The target is an AraC family transcriptional regulator from Prevotellaceae, possibly a single domain of it.

Target sequence: MGLDSEKIDKIESLLDKWCENGGYRDSTVNMPMLSAKLRIPRPELSCYFENYLKSSFRIWLSDIRFKEAQRMLLEECRYSNDTISTECGFSSHAHLYKIFKAKTGYTPGKWRDSVRKKR

Starting binder sequence: MESARERLRSLQRELRRYLARGDRAGAEAVLAEIREIMAEELERGPPPFLFIIFERMYRQFQASQ

The predicted pose of the binder on its target:
């Protein structure tokens, strides 16, 4: 089960638009829902993640949400952690904290402080 | 304006084509332009998905050395 370059480009274009439209904000999204929404056959979407991104859907989605949360934490307007959780699609405040601890070793607030301190 | 995002997608397609042909000079030129757009033309930095694609393609380019 392989994908030619045209199909890869189309899948990537659809995923890009999905992210631009905030698809990751839906805390309940899963692979079947994504496949149906983008009209990409489930085997092709799975192949894309496994062989081209080399990441599971769940890990990829966590990375997307994590990067968006980092951007929001550095905004001058200082969003609350509750707002960041909702806008990035985390299921809870605790989920946001768990992801930040796993990826950085810090809580969200402590991570923000460490980044600003190094500047 | 909206063209920075579209230009980035277009350049990523060009990069894929250069890599498929083994055209390293073309690939290097395109990578430099992508990096410039990501650093200078996107107000909030690169969109998360485009950043993930760029990292994958850059890794592929380095492995082709």
């Amino acid at each position: 089960m392989g994908l030619d370059s045209e199909k890869i480009d189309k899948i990537e274009s659809l995923l890009d638009k999905w992210c631009e439209n905030g698809g990751y904000r839906d805390s309940t999204v899963n692979m079947p829902m994504l496949s149906a929404k983008l009209r990409i056959p489930r085997p092709e979407l799975s192949c894309y993640f496994e062989n081209y991104l080399k990441s599971s859907f769940r890990i990829w989605l966590s990375d997307i949400r994590f990067k968006e949360a980092q951007r929001m934490l550095l905004e001058e307007c200082r969003y609350s952690n509750d707002t960041i959780s909702t806008e990035c699609g985390f299921s809870s405040h605790a989920h946001l904290y768990k992801i930040f601890k796993a990826k950085t070793g810090y809580t969200p607030g402590k991570w923000r402080d460490s980044v600003r301190k190094k500047r | 304006m909206e063209s920075a995002r579209e230009r980035l997608r277009s350049l990523q397609r060009e990069l894929r084509r250069y890599l498929a042909r083994g055209d390293r000079a073309g690939a290097e030129a395109v990578l430099a332009e992508i990096r410039e757009i990501m650093a200078e033309e996107l107000e909030r930095g690169p969109p998360p998905f485009l950043f993930i694609i760029f990292e994958r393609m850059y890794r592929q380019f380095q492995a082709s050395q």

All structures and binding changes described here are computed predictions, not laboratory measurements.

The first step is Gly45Pro, and predicted affinity goes up. Position 45 lies in the loop leading into the binder's third helix. Glycine only grazes the target's Arg71, whereas proline rests against both Gln70 and Arg71. The ring supplies a nonpolar surface and restricts the backbone, which may steady the helix that follows. In that helix, the binder's Phe49 gains the target's Tyr48 and Leu53 while losing Cys19, and the binder's Ile52 reaches the target's Trp60. This variant becomes the running best.

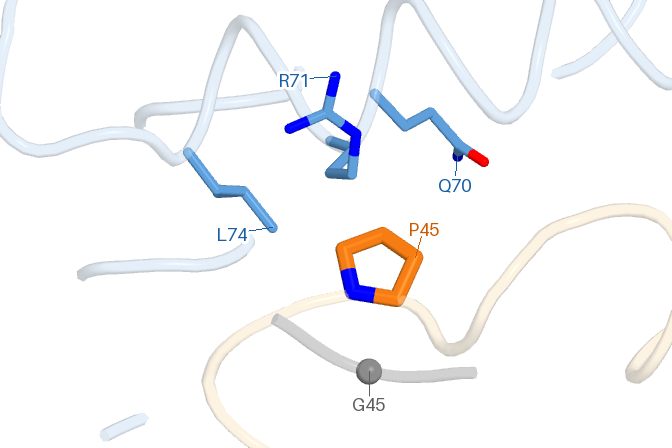
Gly45Pro near the target's Gln70, Arg71 and Leu74, with the old binder laid onto the new pose, the old residue in gray, the new in orange and the target's residues in blue. The close-ups each come from a single predicted structure, whose polar contacts are dashed; the discussion ignores those that don't recur across predictions.

If the running best is edited by Arg13Tyr/Pro45Ala, it is expected to bind far less strongly. No reliable bound arrangement emerges, so only the old contacts can guide us. Arg13, in the binder's first helix, forms a salt bridge with the target's Asp9, which uncharged tyrosine cannot reproduce. Alanine gives up the proline ring that lies against Arg71. Either loss could be responsible, and neither substitution is kept.

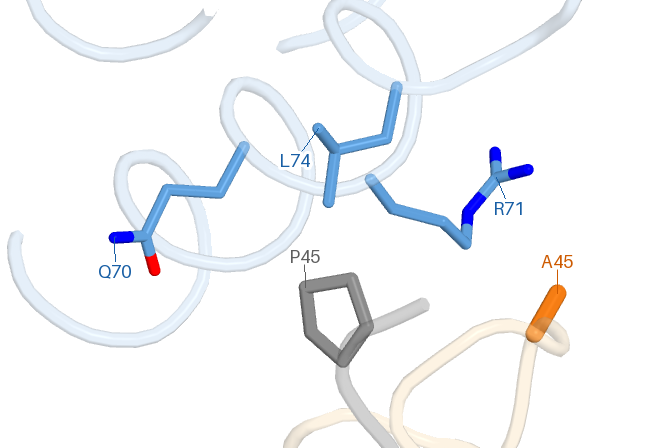
Pro45Ala beside the target's Gln70, Arg71 and Leu74, with the variant laid onto the earlier design's pose.

Predicted binding strength for Pro48Val/Arg56Lys is higher than for the running best. Both positions lie in the third helix. Valine meets the same target residues as proline, Ile64, Lys67 and Glu68. Arg56 lies along the target's Tyr52, Leu53 and Lys54; lysine keeps the Leu53 contact, hydrogen-bonds to Ser55 and forms a salt bridge with Asp63. The new charge pair is a plausible source of the gain, though valine may contribute too. Both are carried forward.

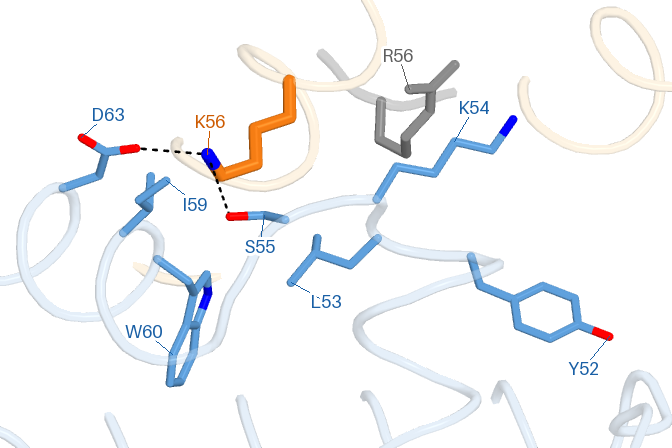
Arg56Lys among the target's Tyr52, Leu53, Lys54, Ser55 and Asp63.

With Arg9Tyr, the modelled binder engages the target less readily. From the first helix, Arg9 makes salt bridges with the target's Asp9 and Glu12 and a hydrogen bond to the Asp9 backbone. Tyrosine instead leans on the target's Asp16 and hydrogen-bonds to it. On so acidic a surface, a neutral hydrogen bond is probably a poor exchange for a positive charge. Arg9 stays.

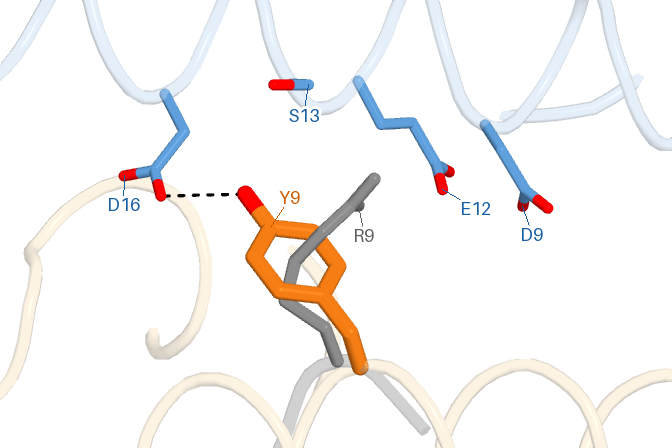
Arg9Tyr with the target's Asp9, Glu12, Ser13 and Asp16.

Summed up briefly, the prediction for Arg13Lys/Phe49Val is much worse. The variant finds no dependable position on the target. In the running best, Phe49 fits among the target's Glu12, Leu15, Asp16, Cys19 and Trp60, and valine is too small to fill the same space. Lysine preserves the charge that pairs Arg13 with the target's Asp9, so the lost aromatic ring is the likelier cause, although the two are not separated. Both are discarded.

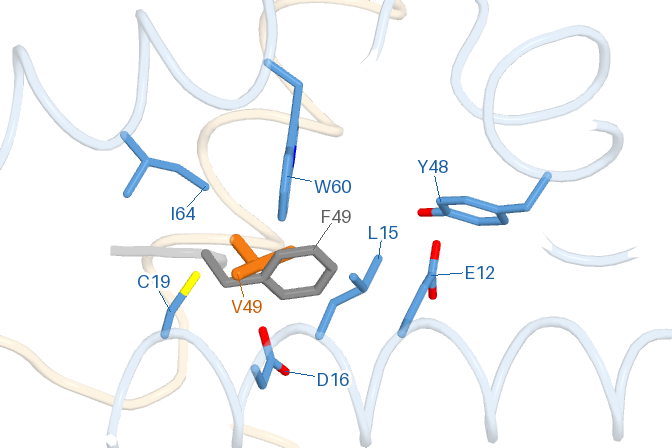
Phe49Val amid the target's Glu12, Leu15, Asp16, Cys19 and Trp60.

The next step, Ile52Val/Ile53Leu/Met57Tyr, raises the computed affinity. All three lie in the third helix. Valine retains isoleucine's contacts with the target's Asp63 and Ile64. The binder's residue 53 moves from the target's Leu53 to its Glu12, and Tyr57 hydrogen-bonds to that same glutamate, where methionine had no lasting contact. The binder's Gln60 also gains a hydrogen bond to the backbone of the target's Tyr52, while Arg9 lets go of the target's Glu12. The added hydrogen bonds may explain the improvement, but no single substitution can be credited. All three join the running best.

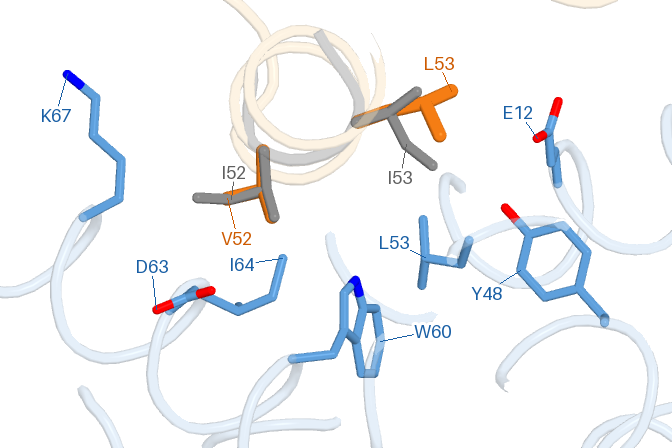
Ile52Val/Ile53Leu with the target's Glu12, Leu53, Trp60, Asp63 and Ile64.

If the binder is given Arg9Lys, it is predicted to bind much more weakly. Arg9 now forms a salt bridge with the target's Asp16, but lysine settles on no partner, and the binder's Arg13 also loses its bridge to the target's Asp9. Charge alone therefore seems insufficient here. Taken with the tyrosine result, this suggests that the position benefits from arginine's reach and its broad, positively charged guanidinium group. Arginine is retained.

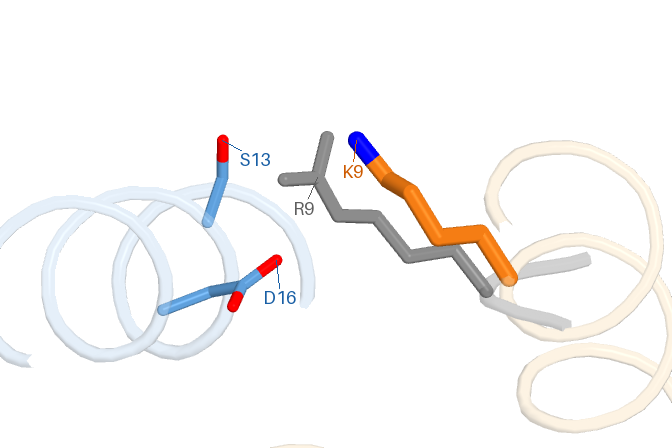
Arg9Lys near the target's Ser13 and Asp16.

For Gln12Glu/Tyr18Ala, modelled binding strength seems about level with the running best. Neither of these first-helix positions has a steady contact beforehand, and alanine makes none afterward. The binder's new Glu12 sits near the target's own Glu12, an apposition of like charges. The binder's Leu53 and Tyr57 lose hold of that target residue, and the bond from Gln60 to the target's Tyr52 goes too. The contacts do not explain why this costs so little. The running best is unchanged.

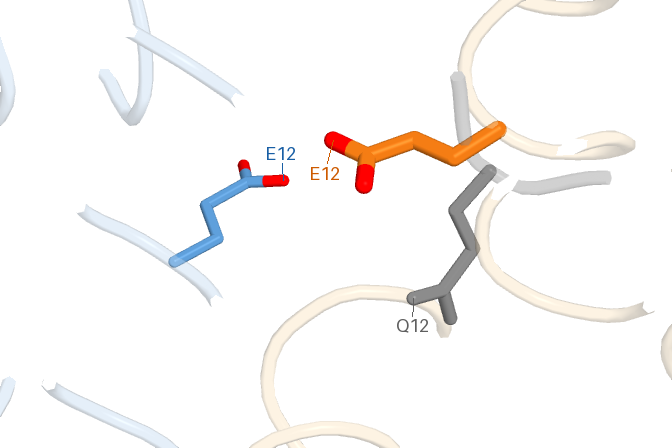
Gln12Glu opposite the target's Glu12.

Carrying Pro45Ser/Leu50Phe, the binder is expected to bind the target less readily. Serine only brushes the target's Arg71, against which proline sits firmly. In the third helix, phenylalanine makes fuller contact with the target's Asp16 than leucine does, but an aromatic ring offers a carboxylate little. A more flexible loop would fit the earlier advantage of proline over glycine, though phenylalanine may share the blame. Neither is adopted.

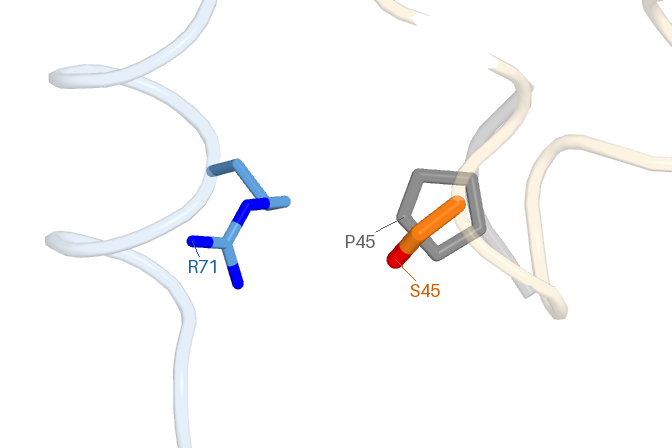
Pro45Ser next to the target's Arg71.

For Arg16Glu, the computed verdict is far worse. Arg16, in the first helix, hydrogen-bonds to the target's Ser5, rests on Ile8 and forms salt bridges with Asp9 and Glu12. With glutamate, no credible complex is obtained. Reversing the charge presumably turns attraction to this acidic patch into repulsion, and since the substitution is made alone, the loss can be assigned to this position. Arg16 remains.

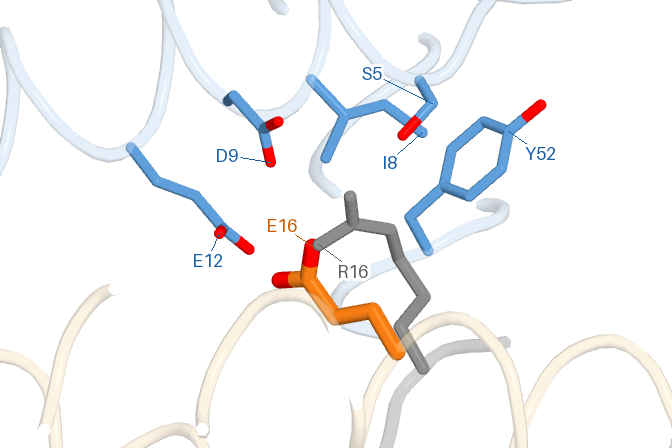
Arg16Glu with the target's Ser5, Ile8, Asp9 and Glu12, the variant being laid onto the earlier design's pose.

Phe49Ile/Tyr57Phe/Gln60His sends predicted affinity sharply down. The variant's placement is too uncertain to read contacts from, but each substitution alters an existing interaction of the third helix. Isoleucine lacks the broad ring that reaches the target's Leu15 and Trp60. Phenylalanine lacks the hydroxyl that Tyr57 offers the target's Glu12. Histidine may not reproduce the hydrogen bonds from Gln60 to the backbone of the target's Tyr52 and Leu53. Their shares of the loss are unknown, and all are rejected.

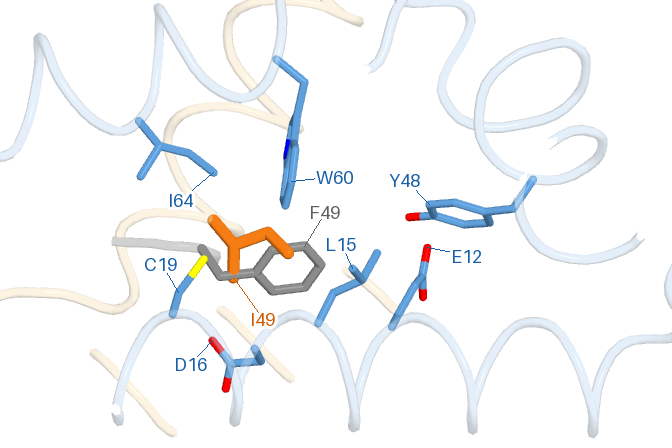
Phe49Ile among the target's Glu12, Leu15, Asp16, Cys19 and Trp60.

If the substitutions are Gln12Glu/Leu50Glu, the binder is expected to hold the target far less strongly. It cannot be placed with any assurance. Leu50 only skims the target's Asp16, but a glutamate there would bring negative charge close to that aspartate. Since Gln12Glu was tolerated alongside Tyr18Ala, suspicion falls on Leu50Glu, or on the two added charges together. The pair is set aside.

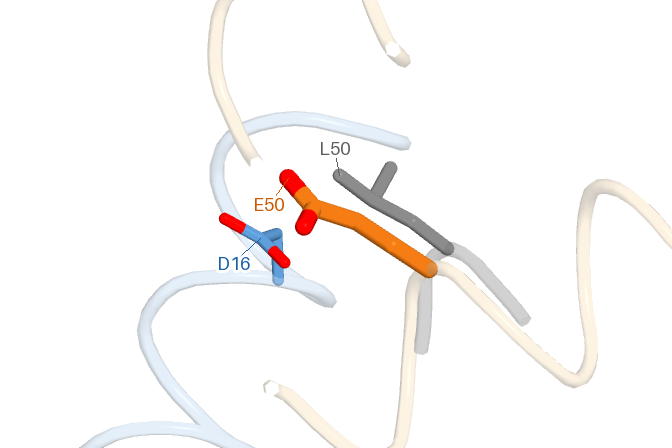
Leu50Glu beside the target's Asp16.

Computed binding strength for Arg16Ile/Leu53Glu/Gln60Ser is far lower than for the running best. Again there is no trustworthy bound structure. Isoleucine cannot make the salt bridges of Arg16, glutamate at the binder's position 53 would face the target's Glu12, and serine is probably too short to reach the target backbone as Gln60 does. Any of these could account for the result, and none is kept.

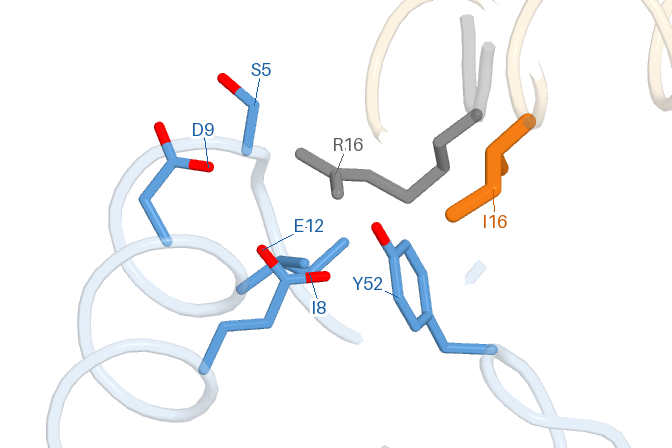
Arg16Ile with the target's Ser5, Ile8, Asp9 and Glu12.

With Val52Asn, the modelled binder takes to the target much less readily. Valine lies against the target's Asp63 and Ile64, while asparagine shifts to Ile64 and Lys67. The binder's Lys56 loses the target's Ser55, and Gln60 loses its bond to the target's Leu53 backbone. A new salt bridge from the binder's Glu55 to Lys67 does not compensate. Isoleucine and valine both serve here, so the site probably needs a nonpolar side chain, and a polar amide is costly to bury against Ile64. Val52 stays.

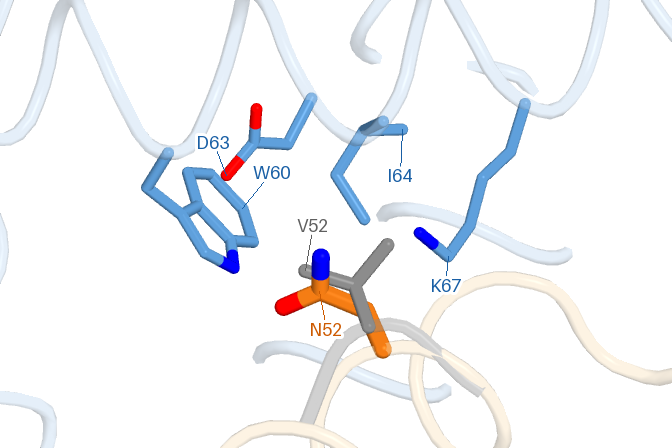
Val52Asn with the target's Trp60, Asp63, Ile64 and Lys67.

In a word, the prediction for Phe51Gln is neutral. This third-helix phenylalanine lies against the target's Lys67, which glutamine hardly reaches, while the binder's Glu55 gains a salt bridge to the same lysine. The two changes may roughly cancel. Unlike its neighbors at 49 and 52, position 51 appears to accept a smaller, polar residue. The running best stands.

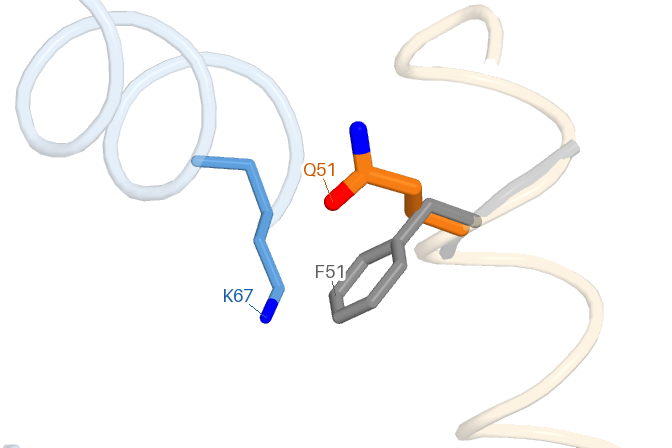
Phe51Gln beside the target's Lys67.

With Gln12Glu/Phe51Gln, predicted affinity goes up. Gln51 now rests on the target's Lys67, and the Glu55 salt bridge appears again. Yet the binder's Glu12 is close to the like charge of the target's Glu12, Arg16 loses its bridge to that target residue, and Lys56 loses its hydrogen bond to the target's Ser55. The contacts give no clear reason for the gain. Phe51Gln was neutral alone, as was Gln12Glu with Tyr18Ala, so the benefit may depend on the combination. Both are carried forward.

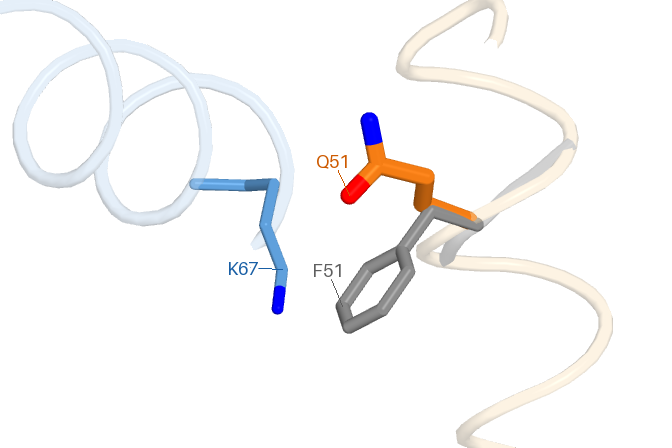
Phe51Gln and the target's Lys67.

If this running best is edited by Arg13Lys/Phe49Val, it is predicted to bind far less strongly. The pair thus fares as it did before, but this time its contacts can be read. Lys13 keeps the salt bridge to the target's Asp9, though not arginine's contact with Ser5. Val49 still touches the target's Leu15, Asp16 and Cys19, but no longer reaches Glu12 or Trp60. Added polar contacts from the binder's Glu12 and Arg16 do not rescue it. An underfilled pocket is the likeliest explanation, although lysine is not ruled out. Neither is kept.

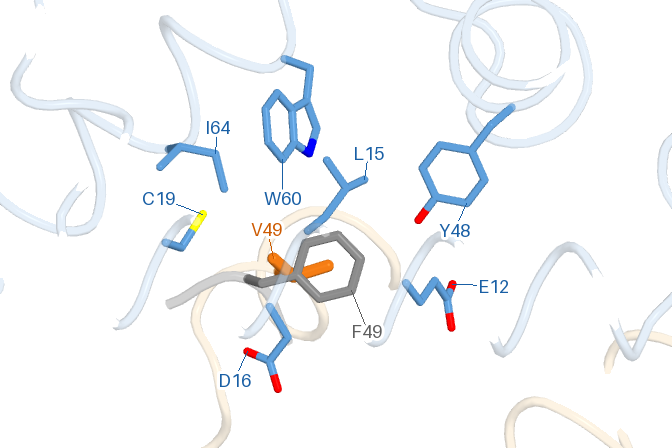
Phe49Val among the target's Glu12, Leu15, Asp16, Cys19 and Trp60.

The best design overall carries Gln12Glu/Gly45Pro/Pro48Val/Phe51Gln/Ile52Val/Ile53Leu/Arg56Lys/Met57Tyr. It is predicted to bind far better than the starting design, with a confidently modelled interface.

Final binder sequence: MESARERLRSLERELRRYLARGDRAGAEAVLAEIREIMAEELERPPPVFLQVLFEKYYRQFQASQ

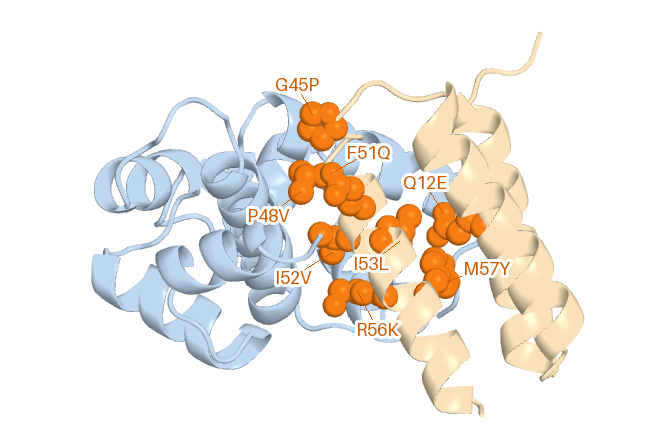
The whole final complex, with the target in pale blue, the binder in pale orange and the side chains that differ from the start as orange spheres.

The predictions favor a binder that pairs a positively charged first helix with a nonpolar anchor on the third. Arginines at binder positions 5, 9, 13 and 16 face the target's acidic stretch of Asp9, Glu12, Asp16 and Glu20. The evidence is most direct at 9, where even lysine falls short, and at 16, where charge reversal is heavily penalized. The anchor is a large aromatic residue at 49, reaching the target's Leu15, Cys19 and Trp60, flanked by valines at 48 and 52 against its Ile64. Around this core, the favored design has proline at 45 against the target's Arg71, lysine at 56 paired with its Asp63, and glutamate at 55 paired with its Lys67, while position 51 can be polar.

The predictions argue against removing the first-helix arginines, shrinking Phe49, making position 52 polar or replacing Pro45, although the evidence at 13 and 49 comes only from combined substitutions. They also discourage adding acidic residues opposite the target's acidic stretch, with the binder's Glu12 an exception that the contacts leave unexplained.